# Sequence changes in a minibinder against 30S ribosomal protein S6–L-glutamate ligase

Target sequence, from a Saprospiraceae bacterium and possibly a single domain of the ligase: MNIAILSRNPALYSTQSLARAARLKHHFVRIIDYMNCDLIISDGDLKISYHGQVLKDIDAIIPRIGASVTNYGAGVIRHFEEKGIFTTLSSDALIKARDKLSCLQLLSSKGLKVPKSIISNNSLMYRSLLDNFSGNEVVVKLINGTHGVGVMLAENKSQAESILEAFNRSRQKAMMQEFI

Starting binder, 71 residues: REETREELEAAASAYQIAIDELFPEDSGSELETVEAARRSDSPAMRSILRIVSELARRLLDTLDKLERLDQ

Folding the sequences together gives this model.
Amino acid sequence: MNIAILSRNPALYSTQSLARAARLKHHFVRIIDYMNCDLIISDGDLKISYHGQVLKDIDAIIPRIGASVTNYGAGVIRHFEEKGIFTTLSSDALIKARDKLSCLQLLSSKGLKVPKSIISNNSLMYRSLLDNFSGNEVVVKLINGTHGVGVMLAENKSQAESILEAFNRSRQKAMMQEFI
Amino acid sequence: REETREELEAAASAYQIAIDELFPEDSGSELETVEAARRSDSPAMRSILRIVSELARRLLDTLDKLERLDQ
Repeated sequence: MNIAILSRNPALYSTQSLARAARLKHHFVRIIDYMNCDLIISDGDLKISYHGQVLKDIDAIIPRIGASVTNYGAGVIRHFEEKGIFTTLSSDALIKARDKLSCLQLLSSKGLKVPKSIISNNSLMYRSLLDNFSGNEVVVKLINGTHGVGVMLAENKSQAESILEAFNRSRQKAMMQEFI
Repeated sequence: REETREELEAAASAYQIAIDELFPEDSGSELETVEAARRSDSPAMRSILRIVSELARRLLDTLDKLERLDQ
């Protein structure tokens, strides 16, 4: 197959690992920077241009999307999907994989044990909601942040409350989670 | 076939989640982390490279399995 790996940087070890694995399976591999893809909707048709050239002869895509550009990357994947080009990771699956709340809701609905987690848009409730945690330590996470970005360990509930209020003031949605 | 397609999406999601966890500062973080892993003789740092390579292999193995079922 002619496979396009969607990556911002061909030098990345993660990108080269995909390329090596695909070439070992006898695929033709092209690395495309999805941030340079132009998404064209015209006359009931869908086209993708890349450096001024309409992309052709792609059988499948393998997305490797950077967390800071999730929304544009998801849009590029969707464009390929709606053109009928096979993707290893759907646009919806990418969004779902980066939504911490959706992952917790899904796992819990399947009966799997997840850390106690509380999400609220009401900063007046933060202190009373924090009282649901028996330990002093509480993890505060951004819902739409990448791993390591927007994850903080509060050493006590007063610190956790201050962190949650700071995120709320900057209009960022956060969760409070038990420390395990 | 439908099981294999689900397996493929799970493998692709696991790959993306692992990259996000190992390299949280996006592509700049990955370049620096991999360079540090190559300089280090630490088994833990070498494990980062092995995890990424293994997940990429699983993704392509599952894609190959799905492609064979479509033939």

The site includes a largely nonpolar surface around target Leu18, Ile62, Phe86, Thr88 and Leu89, a stretch from target Leu12 to Ser17, and a loop bearing target Arg64. The binder meets it mainly through helices 1 and 3 and an acidic loop following helix 1. All structures and binding outcomes here are computed, not measured. Each candidate is compared with the best design so far, called the parent sequence.

## 1. E9V/S13R/S53D

Binder Glu9 hydrogen-bonds to target Ser90, binder Ser13 grazes target Leu89 and Ala93, and binder Ser53 lies just within reach of target Tyr13 and Ser17. In terms of predicted binding, the changes leave the binder on par with the parent sequence, which is retained.

Binder Asp53 hydrogen-bonds to target Tyr13 and Ser17 and pairs with target Arg20. The pose shifts, however, and binder Val9 and Leu8 lose contacts, possibly offsetting that gain.

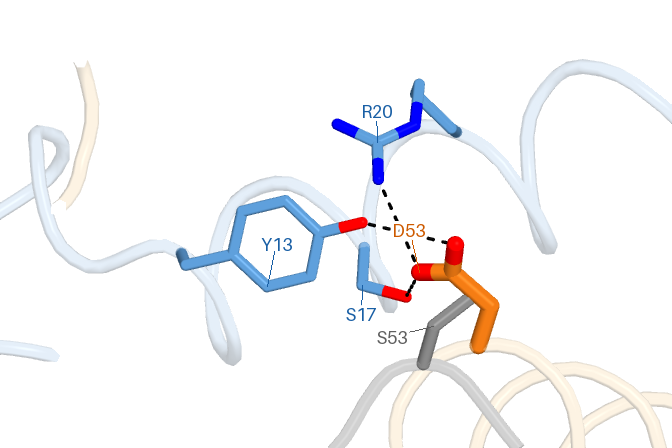
S53D beside target Tyr13, Ser17 and Arg20, with the old side chain gray, the new one orange and target residues blue. These views use one predicted model apiece and draw its polar contacts as dashes; only those that persist from model to model count as bonds in the text.

## 2. I17A/S42D/L49V

Binder Ile17 rests on target Ala97, binder Leu49 rests on target Tyr13, and binder Ser42 has no stable contact. With these changes, the binder's modelled grip is greatly loosened.

In a shifted pose, binder Ala17 disengages, while Val49 keeps its packing but loses a backbone hydrogen bond to target Tyr13. These small losses do not clearly explain so large a decline.

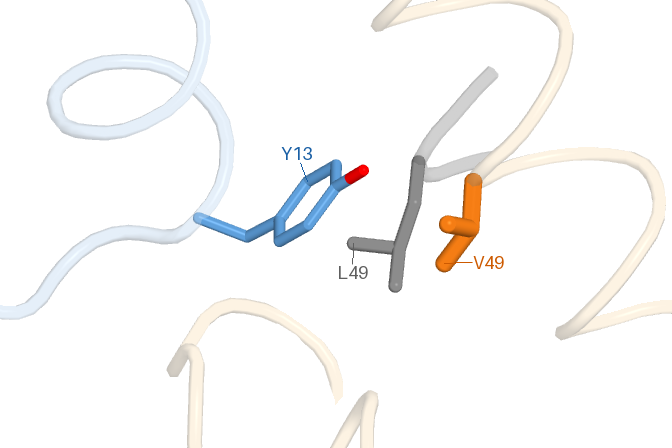
L49V beside target Tyr13, with the old binder overlaid on the new pose.

## 3. D20W/L60N/L63A

Binder Asp20 forms a salt bridge with target Arg98. On helix 3, Leu60 covers target Ala21, Ala22 and Ile62, and Leu63 covers target Met1 and Phe86. This candidate is predicted to engage the target far less tightly than the parent sequence does.

No reliable pose emerges. Losing both a charge pair and leucine packing is a plausible cause, though the effects cannot be separated.

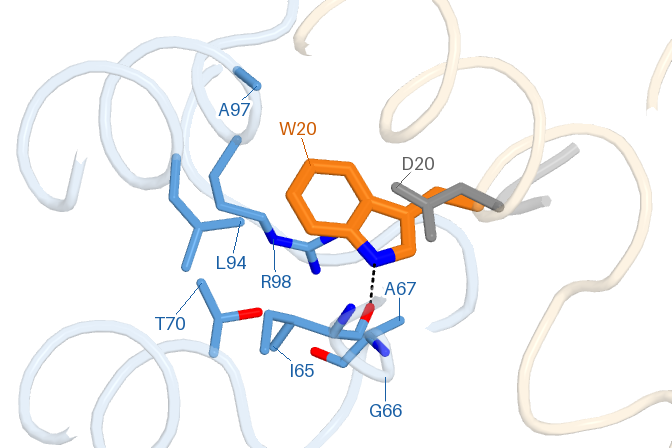
D20W near target Ile65, Leu94 and Arg98.

## 4. E21P/P24F/L63M

Binder Glu21 touches target His147, which binder Pro24 only brushes, and binder Leu63 contacts target Met1 and Phe86. Relative to the parent sequence, this candidate is a much poorer predicted binder.

Binder Met63 reaches target Ile3, Phe86 and Thr88, but binder Pro21 and Phe24 find no lasting partner. Proline may distort the end of helix 1, consistent with the shifted pose and the contacts lost from the following loop.

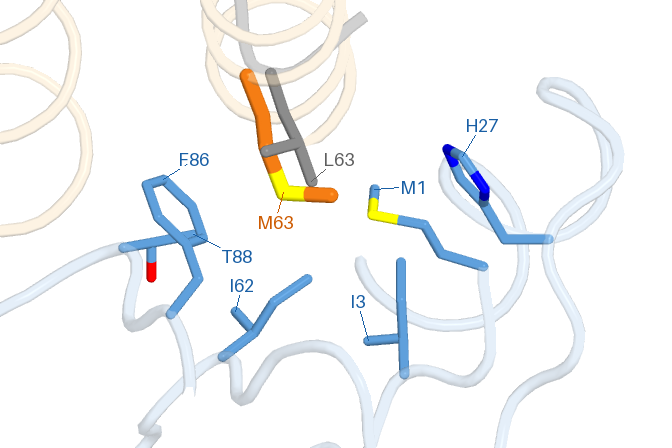
L63M among target Ile3, Phe86 and Thr88.

## 5. A12F/D26W/L60E

Binder Ala12 sits against target Thr88 and Leu89, binder Asp26 hydrogen-bonds to target Ser68, and binder Leu60 covers the patch around target Ile62. Our model suggests that the changes severely hinder recognition of the target.

The binder cannot be placed with confidence. Crowding at position 12, a lost loop hydrogen bond and a charge on a nonpolar patch could each contribute.

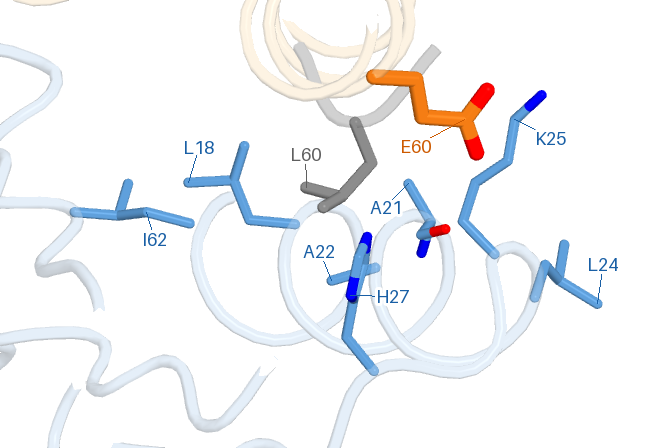
L60E near target Ala21, Ala22 and Ile62.

## 6. E21V/V52L/R57E

Binder Glu21 contacts target His147, binder Val52 contacts target Tyr13 and Ser14, and binder Arg57 skims target Ala21. In computed binding, this candidate is about level with the parent sequence, which stays.

Binder Val21 meets target Leu142 and Gln172 instead, binder Leu52 keeps target Tyr13, and binder Glu57 remains marginal. The gains and losses appear to balance.

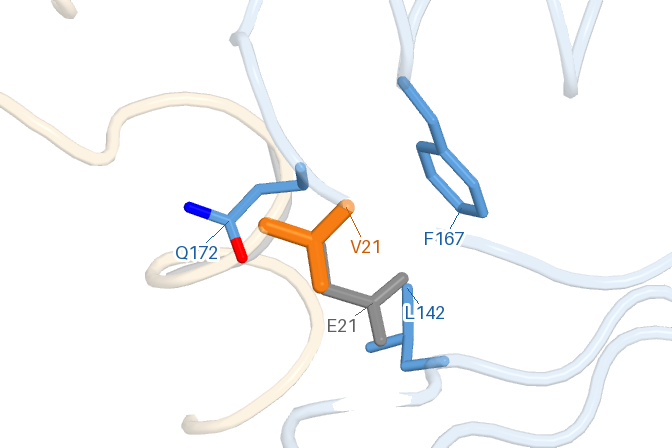
E21V with target Leu142, Phe167 and Gln172, the old binder overlaid on the new pose.

## 7. A12F/E25K/E30R

Binder Ala12 faces target Thr88 and Leu89. In the binder's loop, Glu25 has no stable partner, whereas Glu30 hydrogen-bonds to target Tyr13 and Ser14 and pairs with target Arg64. So altered, the binder is expected to have a much looser grip.

No dependable pose results. The new positive charges may be repelled near target Arg64, and phenylalanine may again be too bulky.

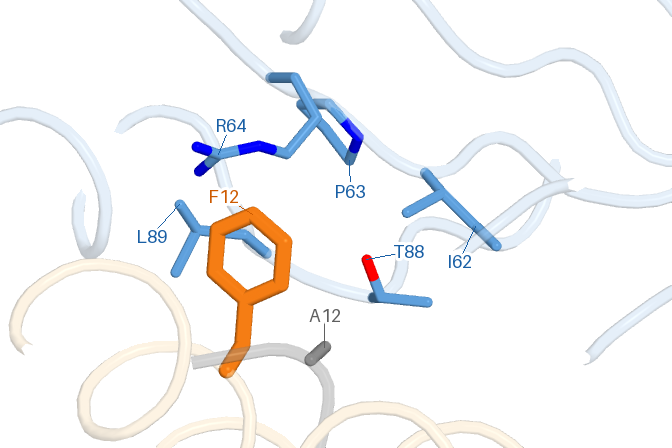
A12F near target Arg64, Thr88 and Leu89.

## 8. A12Y/S13E/L59F

Binder Ala12 and Leu59 contact target Thr88 from different helices, while binder Ser13 grazes target Leu89. The binder bearing these changes is modelled as engaging the target far less tightly than the parent sequence.

Its placement is uncertain. Every candidate with an aromatic residue at position 12 shares this result, suggesting limited room, although none tests that change alone.

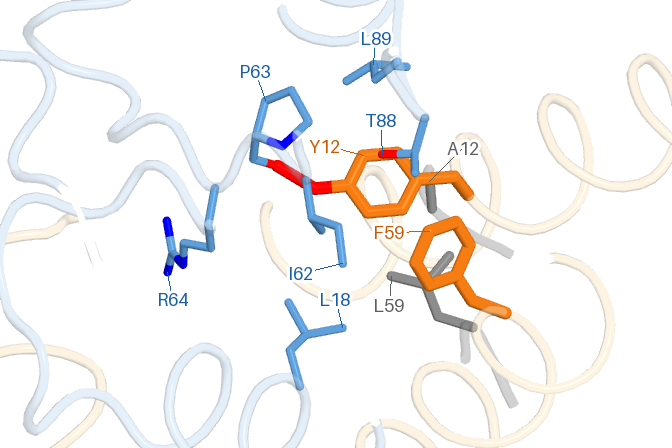
A12Y and L59F around target Ile62, Thr88 and Leu89.

## 9. A11R/F23M/D64S

Binder Ala11 and Phe23 make no persistent contact, and binder Asp64 forms a salt bridge with target Lys25. Relative to the parent sequence, the changes make a better predicted binder, and all are carried forward.

Binder Met23 lies against target Tyr13, and its backbone hydrogen-bonds to target Arg64. The pose shifts, letting binder Gln16 hydrogen-bond to target Pro63 and Thr88, while binder Ser64 gives up the salt bridge and Arg11 stays unengaged. Flexible methionine may seat the loop better than phenylalanine, but its contribution is not isolated.

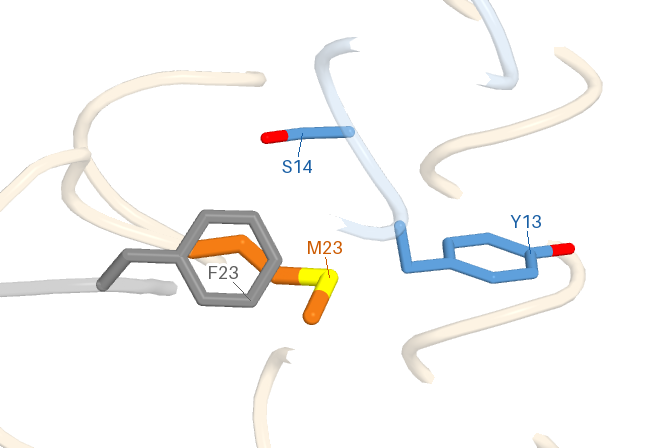
F23M beside target Tyr13 and Ser14, with the old binder overlaid on the new pose.

## 10. S13Y/P24Y/L63Y

In the new parent sequence, binder Ser13 brushes target Leu89, binder Pro24 contacts target His147, and binder Leu63 contacts target Met1 and Phe86. Our model suggests that the tyrosines strongly hinder recognition.

Each nonetheless packs against the target, and binder Tyr63 hydrogen-bonds to target Ile61 and Thr88. Their bulk may disturb interactions elsewhere, since binder Glu25 loses its salt bridge to target Arg8.

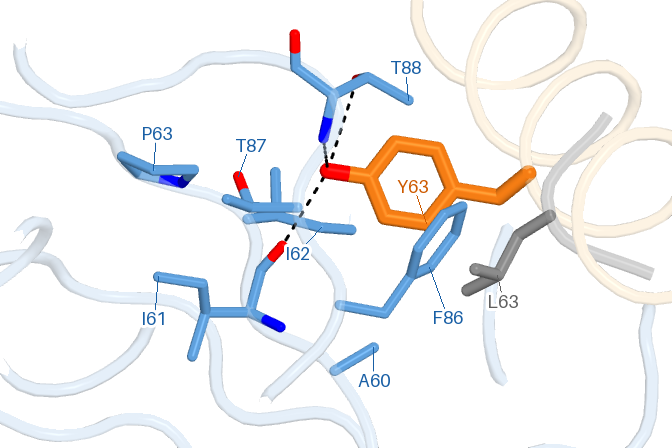
L63Y among target Ile61, Ile62, Phe86 and Thr88.

## 11. E30D/S53D/R57E

Binder Glu30 now lacks a stable contact. Binder Ser53 lightly touches target Tyr13 and Ser17, as binder Arg57 does target Ala21. In terms of predicted binding, this candidate is superior and becomes the parent sequence.

Binder Asp53 hydrogen-bonds to target Tyr13 and Ser17. Binder Asp30 and Glu57 add no direct contacts, but binder Glu32 gains interactions with target Leu12, Ser14 and Arg64. S53D and R57E each appear earlier without net benefit, so the gain may depend on the combination or on a rearranged loop.

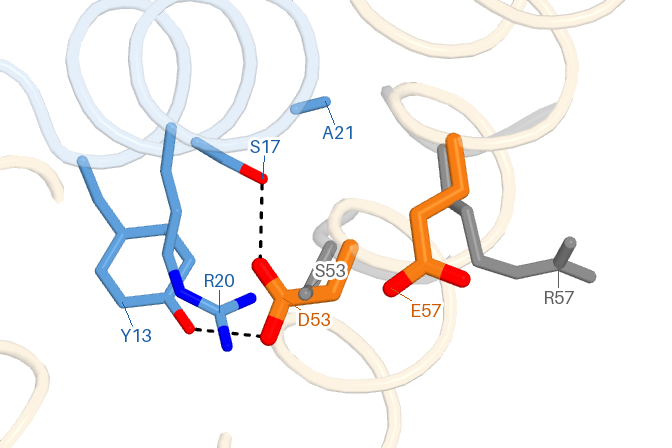
S53D and R57E with target Tyr13, Ser17, Arg20 and Ala21.

## 12. S13R/Q16A/L49V

Binder Ser13 now hydrogen-bonds to the backbone of target Thr88, and binder Gln16 to target Pro63 and Thr88. Binder Leu49 rests on target Tyr13. The changes loosen the binder's computed grip.

Binder Arg13 bonds to the backbone of target Thr87, and binder Val49 keeps its packing. Binder Ala16 cannot replace the glutamine's hydrogen bonds, which is the likeliest cost.

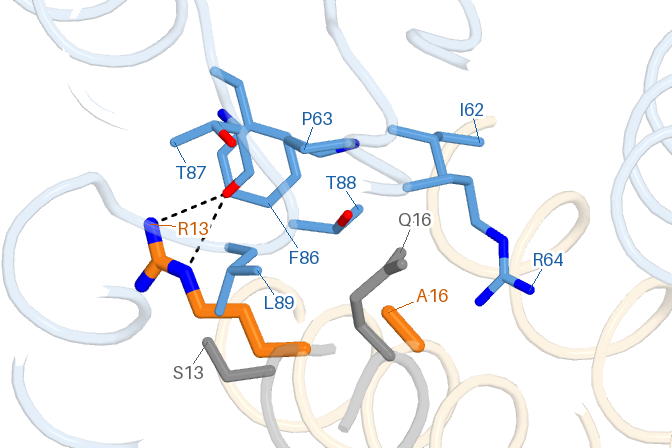
Q16A and S13R near target Pro63, Thr87, Thr88 and Leu89.

## 13. A56R/D61E/E67L

Along helix 3, binder Ala56 fits against target Ser17 and Leu18, binder Asp61 pairs with target Lys25, and binder Glu67 touches target Met1. This candidate is expected to engage the target far less tightly than the parent sequence does.

Binder Arg56 extends to target Ala21, binder Glu61 loses the salt bridge, and binder Leu67 keeps its contact. Arginine in an alanine-sized space may strain the interface, as the acidic loop also loses its salt bridges to target Arg8.

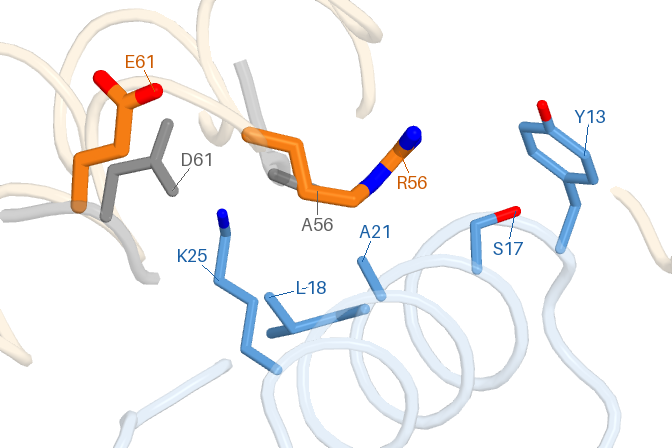
A56R and D61E with target Ser17, Leu18, Ala21 and Lys25.

## 14. I17A/E32I/L49V

Binder Ile17 contacts target Leu89 and Ala97, binder Glu32 engages target Leu12, Tyr13, Ser14 and Arg64, and binder Leu49 contacts target Tyr13. Relative to the parent sequence, this is a roughly equivalent predicted binder, and it is not adopted.

Binder Ala17 disengages, but Ile32 keeps the backbone hydrogen bond to target Tyr13, on which binder Val49 still rests. The original side chains seem dispensable here. This points toward S42D or the earlier parent's context as the problem in candidate 2.

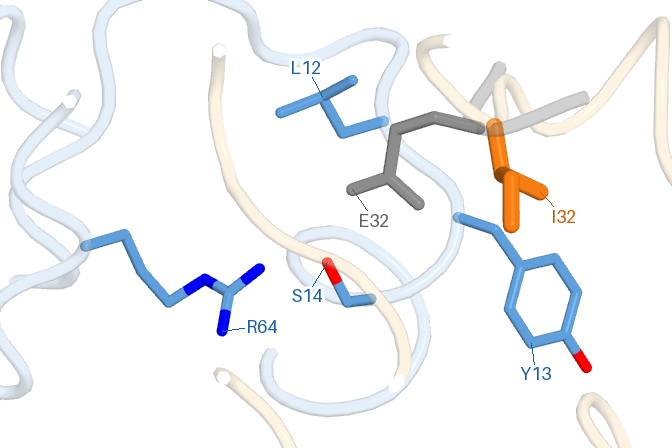
E32I beside target Leu12, Tyr13, Ser14 and Arg64.

## 15. M23Q/E25K/E32K

Binder Met23 lies on target Tyr13, while binder Glu25 and Glu32 pair with target Arg8 and Arg64, respectively. Our model suggests that the changes greatly hinder recognition.

Binder Gln23 contacts target Ser14 instead, both salt bridges disappear, and binder Asp26 also releases target Arg8. Since an uncharged residue is tolerated at position 32, charge repulsion or the losses at positions 23 and 25 are the likelier causes.

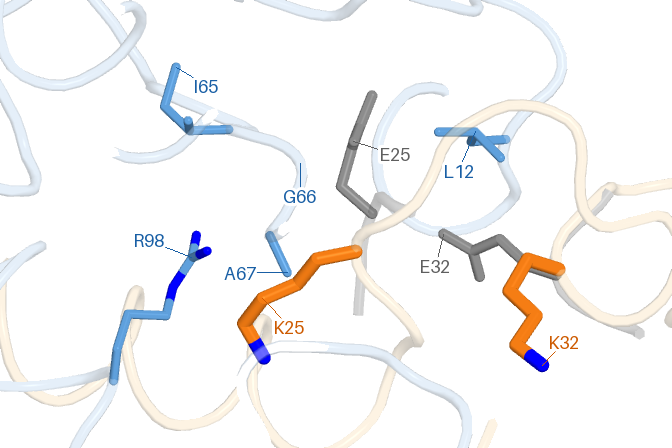
E25K and E32K with target Leu12, Gly66 and Arg98, the old binder overlaid on the new pose.

## Final design and what the predictions favor

Candidate 11 is the best overall. It carries A11R/F23M/E30D/S53D/R57E/D64S, has a confidently modelled interface and is predicted to bind far better than the starting design.

Final sequence: REETREELEARASAYQIAIDELMPEDSGSDLETVEAARRSDSPAMRSILRIVDELAERLLDTLSKLERLDQ

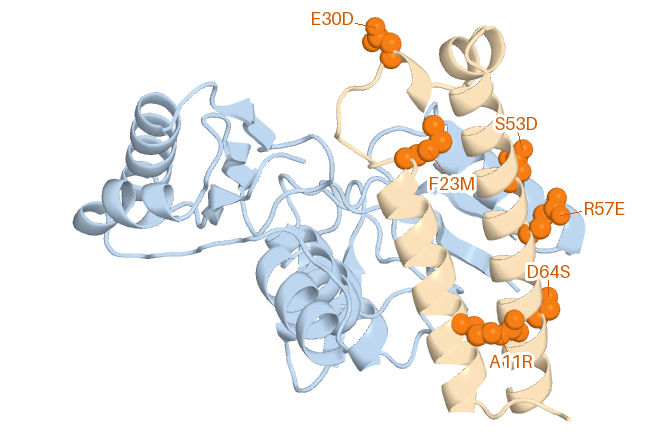
The final complex, with the target pale blue, the binder pale orange and side chains that differ from the start as orange spheres.

On binder helix 1, the predictions favor a small residue at position 12, glutamine at 16 to hydrogen-bond with target Pro63 and Thr88, and aspartate at 20 opposite target Arg64. In the loop, they favor methionine at 23 against target Tyr13 and acidic residues at 25 and 26 facing target Arg8. Position 32 appears to need its backbone hydrogen bond more than its charge.

On helix 3, they favor aliphatic residues at 49 and 52 and aspartate at 53 around target Tyr13, alanine at 56, and aspartate at 61 beside target Lys25. Leucines at 59, 60 and 63 cover the nonpolar surface.

The predictions disfavor positive charges in the acidic loop, bulky residues at 12 and 56, proline at 21, and polar or aromatic replacements for those leucines. Because every candidate combines several changes, these preferences for single positions remain inferences.